Minibinder substitutions against an Acidithrix A/B barrel protein

The site on the stress responsive A/B barrel domain protein from Acidithrix poses a problem of mixed chemistry. Spread over helices, a loop and a strand, it combines nonpolar side chains, backbone polar groups and charges of both signs, and a binder must make up for the water it strips from each. All structures and binding outcomes described here come from computation, not measurement.

Target sequence: MLRHMVIFKFKEDTDPKAIDLLADELSKFYTGYVGFTKAIRGKDLKLRQGNGDLGICVDFESEQEFRAYADDKDHLELIKNYVAPIIESRAAVQIEI

Starting binder, a helical minibinder of 93 residues: SKKEEELLAKMEREMNAHFENLVEQNLPIDYKTARRAYYKLGKRWYREMGIGDDEEEFDKLFRRFEKFLKRDFKKFEKRAAELAKERAKKSNQ

Each variant is made from the current lead and compared with it. Target residues are always marked as such, and all others belong to the binder.

The first variant combines E14A in helix 1 with T33K and L41A in helix 2. E14 hydrogen-bonds to the backbone of target G35, T33 grazes target T31 and G32, and L41 rests on target V34. Given these substitutions, the variant is expected to surpass the starting design in binding, and it becomes the current lead. A14 only brushes target V34, A41 still contacts it, and K33 settles on target T31, while A17 and N21 gain contacts with the target strand. Smaller side chains may let the helices sit closer, though no single substitution can be credited.

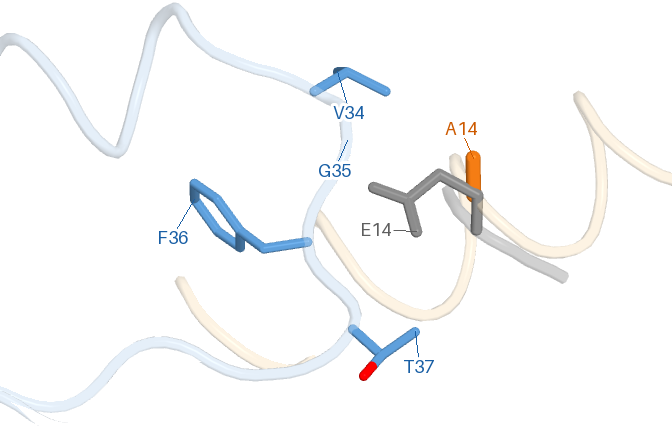
E14A beside target V34, G35, F36 and T37, with the old side chain gray, the new one orange and target residues blue. Only one of the repeated predictions is pictured each time, with dashes for its possible hydrogen bonds; the description keeps to bonds found in a majority of the models.

K10E in helix 1 and R44H in helix 2 replace residues that form salt bridges with target E61 and E65, respectively. Our model estimates that the pair greatly diminishes binding. No reliable bound arrangement emerges, plausibly because two positive charges facing acidic residues are gone and one has turned negative.

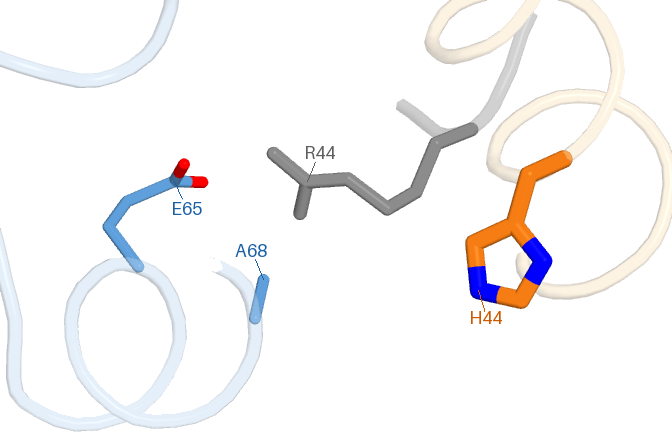
R44H with target E65 and A68.

Y38F removes the hydroxyl from a helix 2 ring that lies against target V34. Here the substitution raises predicted binding, and it is carried forward. F38 keeps the same contact, and H18 gains packing on target T31 and a hydrogen bond to the backbone of target Y33, although N21 loses backbone hydrogen bonds. A wholly nonpolar ring probably suits the surroundings of the valine better.

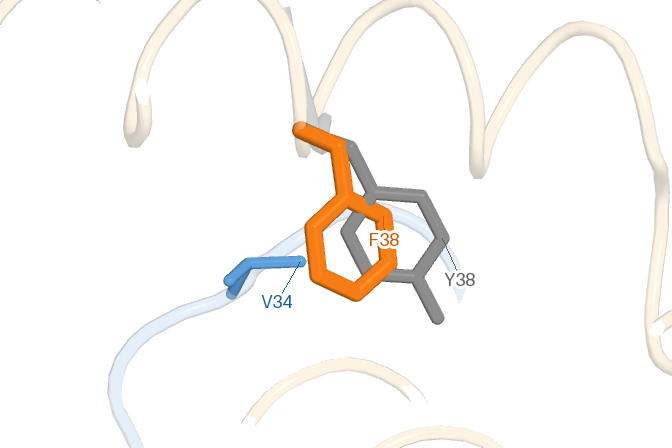
Y38F with target V34.

R13Q replaces a helix 1 arginine paired with target E61. The predicted affinity roughly equals that of the current lead, and the substitution is not kept. Q13 makes no lasting contact, so this salt bridge seems dispensable, perhaps because K10 pairs with the same glutamate.

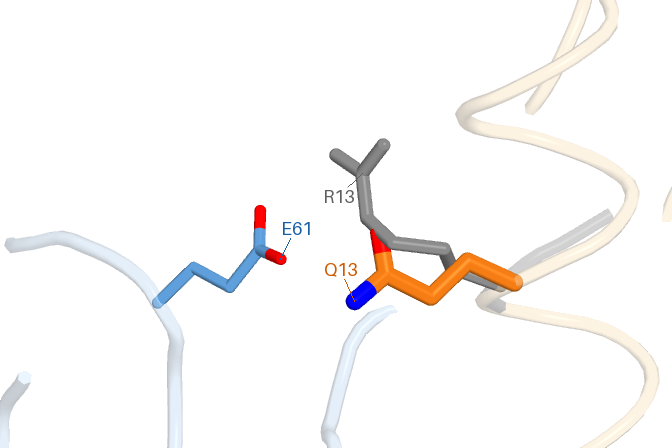
R13Q with target E61.

The next variant carries L22R, L27M and F38L. L22 in helix 1 covers target Y30 and T31, L27 in the following loop meets target S27 and Y30, and F38 touches target V34. Carrying these, the design is predicted to be a much weaker binder than the current lead. R22 hydrogen-bonds to target T31 but sits near target R41, M27 makes only glancing contact, and L38 still reaches the valine. Charge repulsion and lost packing on target Y30 are likely costs.

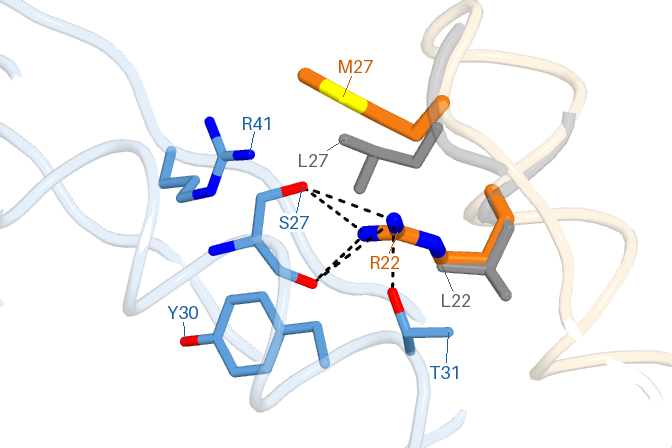
L22R and L27M with target S27, Y30, T31 and R41.

Q25W replaces a helix 1 glutamine that hydrogen-bonds to the backbone of target A39. The variant is expected to fall short of the current lead in binding. W25 lies over target K38 and A39 without that bond, and N21 loses its packing on target K38. The rigid indole may be too bulky to fit without disturbing its neighbors.

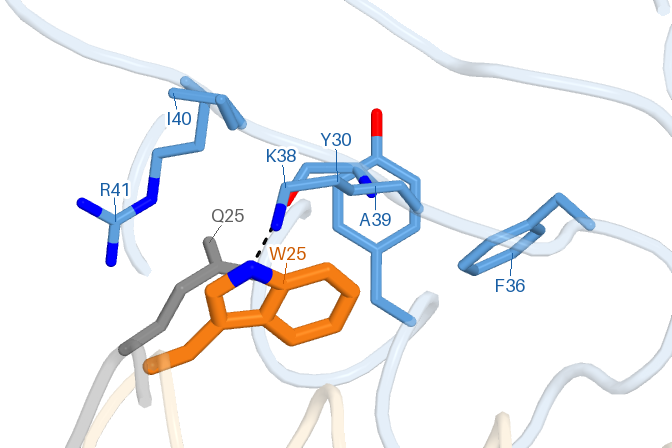
Q25W with target Y30, K38, A39, I40 and R41.

R13H, A37Q and F38Y come together. R13 pairs with target E61, A37 in helix 2 nestles against target Y33 and V34, and F38 shares that valine. Our model estimates that the combination sharply diminishes binding. The binder cannot be placed with confidence, so contacts offer no explanation, but glutamine may crowd the target loop while the returning hydroxyl undoes an earlier gain.

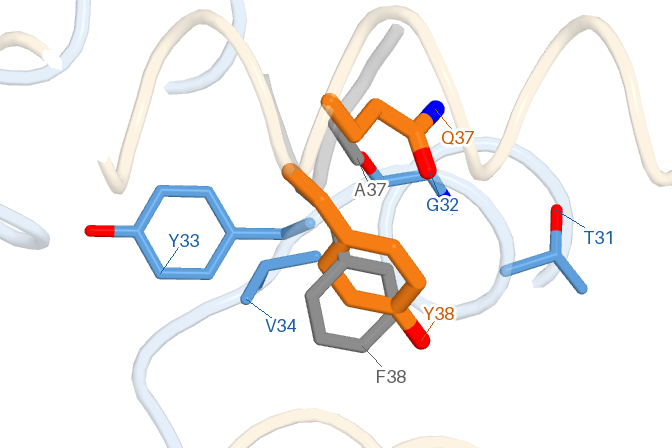
A37Q and F38Y with target T31, G32, Y33 and V34.

Another variant joins L27Y, A37M and R44K. L27 touches target S27 and Y30, A37 touches target Y33 and V34, and R44 bridges to target E65 while resting on target A68. Here the substitutions lower modelled binding substantially. Y27 hydrogen-bonds to target S27 and M37 contacts target G32 and V34, but K44 finds no steady partner and H18 loses its hydrogen bonds to the target backbone. Added bulk may lift the binder off the loop, and positive charge alone does not preserve the salt bridge in this setting.

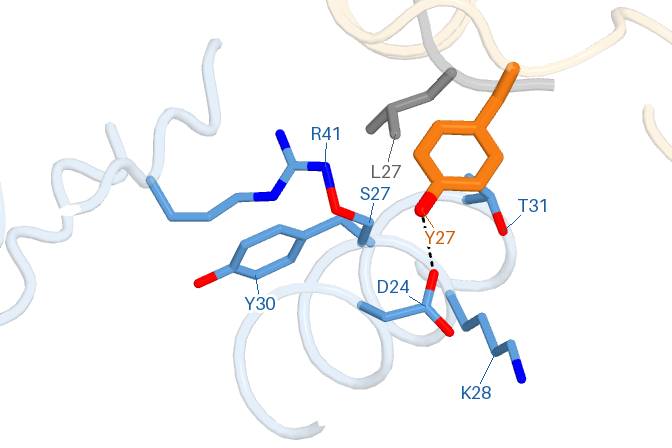
L27Y with target S27, K28, Y30, T31 and R41.

R13K, A14N and A41L alter a partner of target E61 and two alanines beside target V34. The computed affinity trails that of the current lead. N14 hydrogen-bonds to the backbone of target G35 and L41 contacts the valine, but K13 scarcely reaches target E61 and K10 loses its bridge there. The result fits a preference for small residues at 14 and 41, though the lost salt bridges could also account for it.

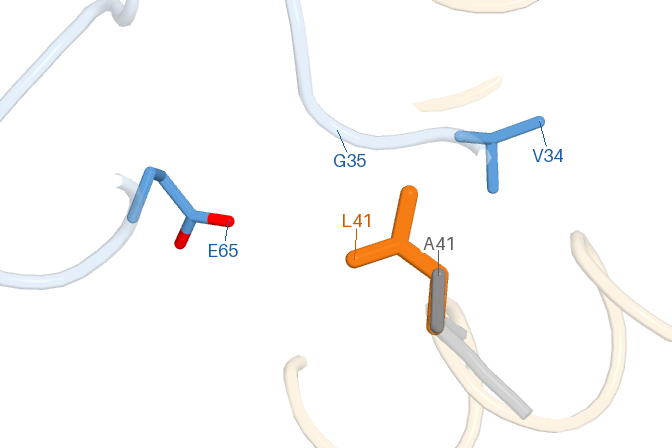
A41L with target V34, G35 and E65.

A37S adds a hydroxyl to the alanine facing target Y33 and V34. Carrying it, the design is predicted to bind more weakly than the current lead. S37 hydrogen-bonds to the backbone of target G32 but leaves target Y33, and A41, R44 and E48 all lose packing. The new bond apparently does not repay burying a polar group and loosening helix 2.

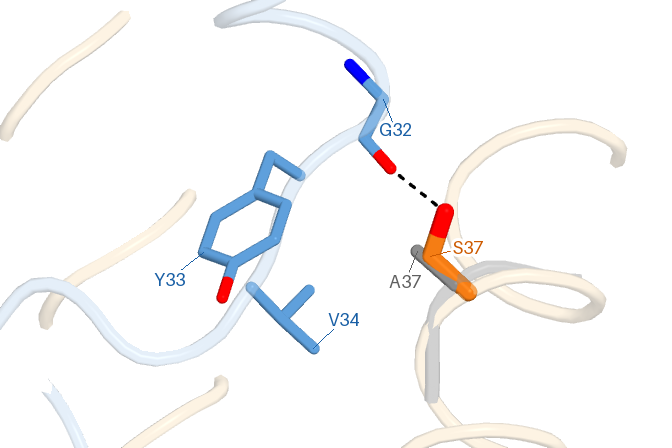
A37S with target G32, Y33 and V34.

K10H, H18S and L22Y all lie in helix 1. K10 pairs with target E61, H18 hydrogen-bonds to the backbone of target T31 and Y33, and L22 covers target Y30 and T31. Given these substitutions, binding is expected to fall far short of the current lead. H10 and S18 hardly reach the target, while Y22 bonds to the backbone of target T31 but leaves target Y30. Serine is probably too short to stand in for histidine, although its share of the loss is not isolated.

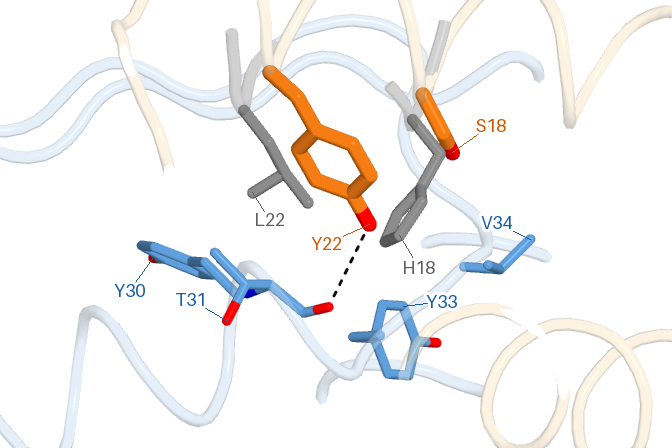
H18S and L22Y with target Y30, T31, Y33 and V34.

R44N and W45T change helix 2 neighbors that hold target E65, the arginine by a salt bridge and the tryptophan by packing and a hydrogen bond. Our model estimates that they greatly diminish binding. Neither new residue keeps a steady contact, which suggests that short, neutral side chains cannot span the gap to this glutamate.

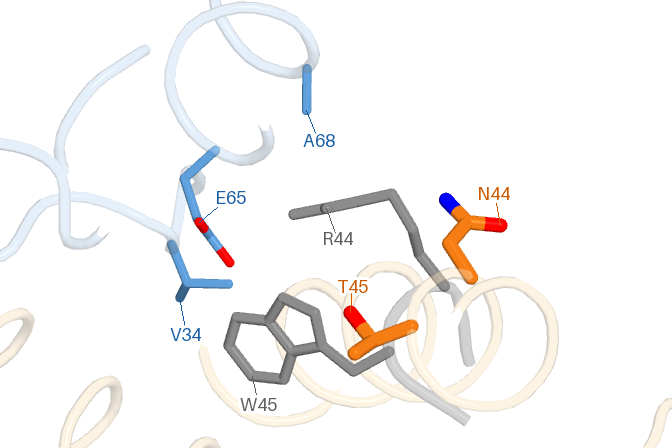
W45T and R44N with target V34, E65 and A68.

R13F, F38Y and R44A replace residues that contact target E61, V34 and E65, respectively. Here predicted binding drops steeply, and no dependable complex is found. Because R13Q alone is tolerated, removing R44 is a reasonable suspect, but the other two substitutions may contribute.

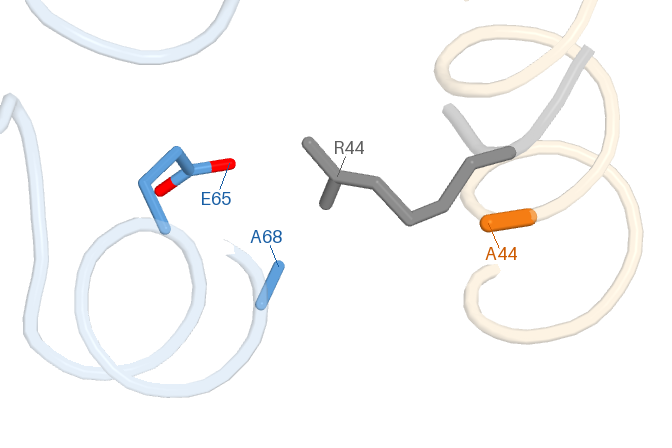
R44A with target E65 and A68.

E24M in helix 1 accompanies K40L and E48N in helix 2. E24 pairs with target K38, K40 pairs with target D72, and E48 hydrogen-bonds to target Q64 while sitting near target E65. The modelled affinity trails that of the current lead. M24 and L40 disengage, and N48 merely touches target Q64. The lost polar contacts seem to outweigh any relief of repulsion between the glutamates.

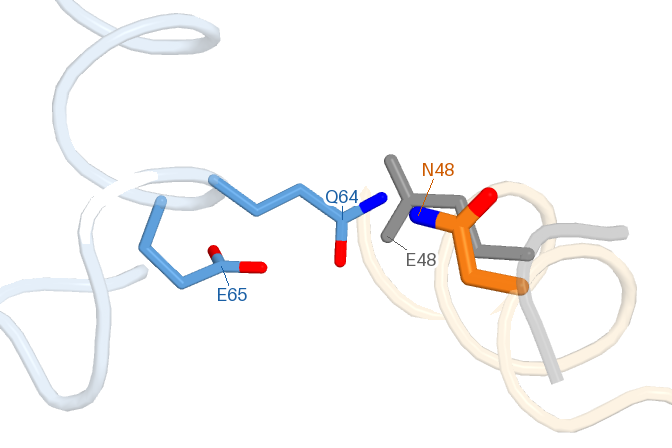
E48N with target Q64 and E65.

Q25M and L27I replace the glutamine bonded to the backbone of target A39 and the leucine on target S27 and Y30. Carrying both, the design is predicted to be a stronger binder, and it becomes the current lead. M25 fits against target Y30, A39 and I40, I27 adds contact with target R41, and N21 now bonds to the backbone of target A39. Flexible methionine may fit this nonpolar patch where tryptophan does not, though the gain belongs to the pair.

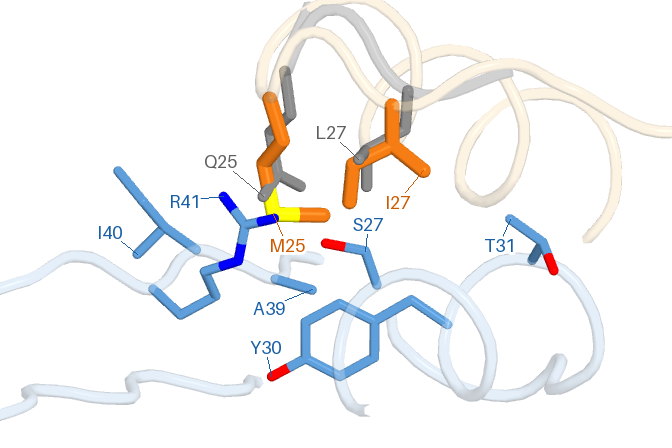
Q25M and L27I with target S27, Y30, T31, A39, I40 and R41.

A37F places a ring where alanine now contacts target G32, Y33 and V34. The variant is expected to fall well short of the current lead in binding. F37 touches only target G32, and K40 loses its bridge to target D72. The ring probably props helix 2 away from the surface.

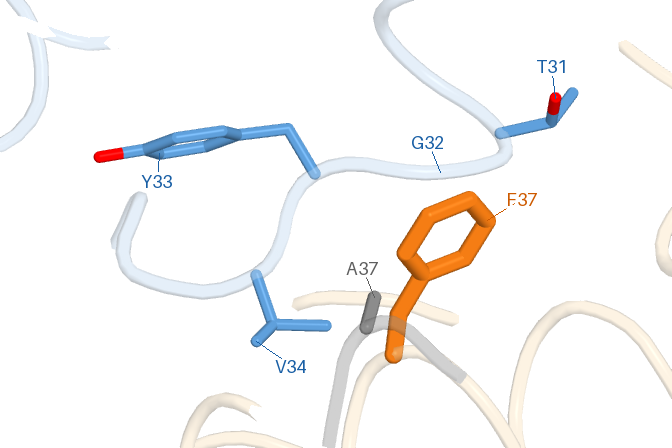
A37F with target T31, G32, Y33 and V34.

I27L, K33I and F38Y come next. I27 contacts target S27, Y30 and R41, K33 lies on target T31, and F38 on target V34. Our model estimates that the set diminishes binding. I33 and Y38 keep those partners, but L27 retains only target S27, and H18 loses packing on target T31. Reduced loop contact and the restored hydroxyl are both plausible causes.

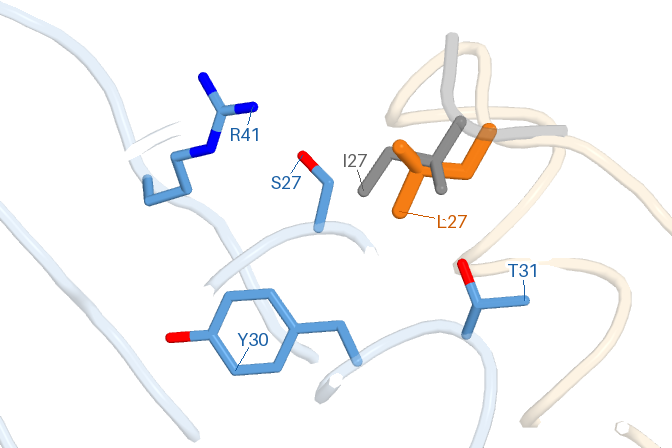
I27L with target S27, Y30, T31 and R41.

E24D shortens a helix 1 glutamate that has no persistent target contact in the current lead. Here predicted binding holds about steady, and the lead is unchanged. D24 forms a salt bridge with target K38, perhaps one too exposed to water to add much.

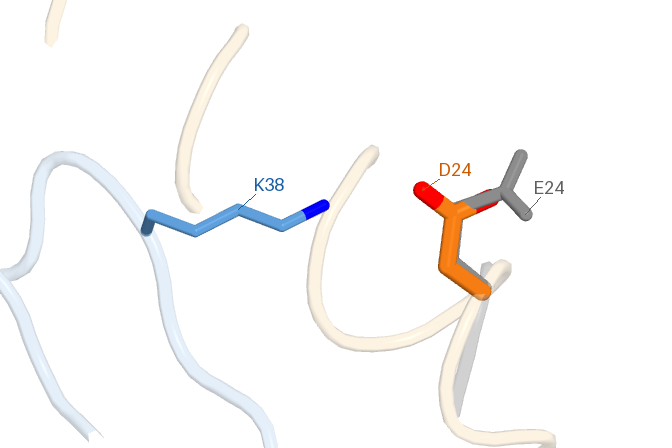
E24D with target K38.

R71K changes a helix 3 residue that lies away from the target. The computed affinity about equals that of the current lead, which is retained. K71 also stays clear of the interface, the likely reason for the indifference, and new contacts from A41 and W45 to target V34 bring no evident benefit.

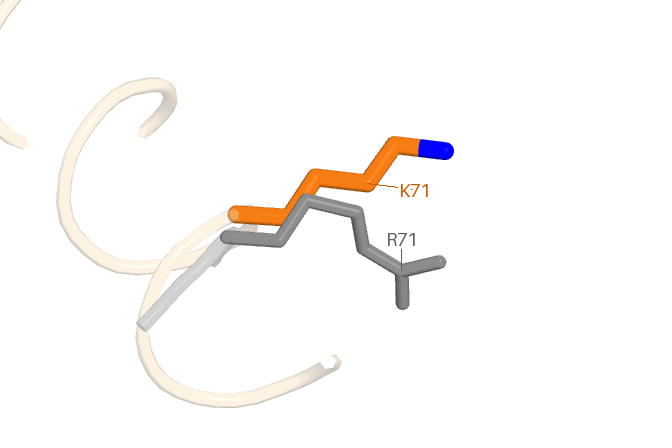
R71K, with no target residue close enough to be drawn.

The best design overall carries E14A, Q25M, L27I, T33K, Y38F and L41A. It is predicted to bind far better than the starting design, with a confidently modelled interface.

Final sequence: SKKEEELLAKMERAMNAHFENLVEMNIPIDYKKARRAFYKAGKRWYREMGIGDDEEEFDKLFRRFEKFLKRDFKKFEKRAAELAKERAKKSNQ

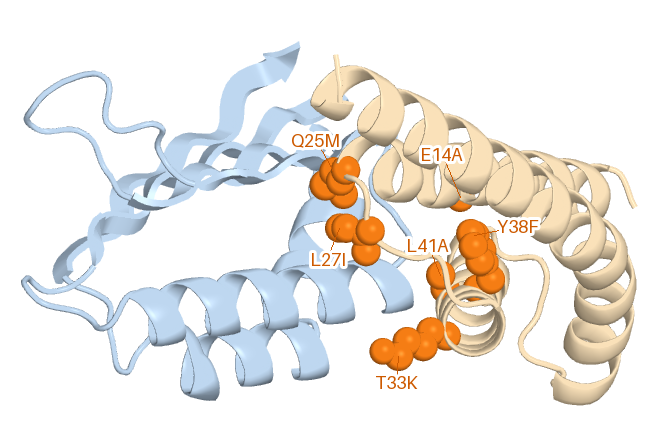
The final complex, with the target pale blue, the binder pale orange and side chains that differ from the start as orange spheres.

The predictions favor a close, largely nonpolar fit around target Y30 through V34. That means alanine at binder position 37, phenylalanine rather than tyrosine at 38, and probably small residues at 14 and 41. On the evidence of combined substitutions, they also favor L22, M25 and I27 around target Y30, and H18 reaching the target backbone, as N21 does on the neighboring strand. Around this core, they favor keeping K10 opposite target E61, K40 opposite target D72, and R44 with W45 at target E65. Every variant lacking R44 fares far worse, though each has other changes, whereas the salt bridges from positions 13 and 24 appear optional. The things to avoid are bulk or polarity at 37, tryptophan at 25, a positive charge at 22 near target R41, and new hydrogen bonds that come at the expense of close packing.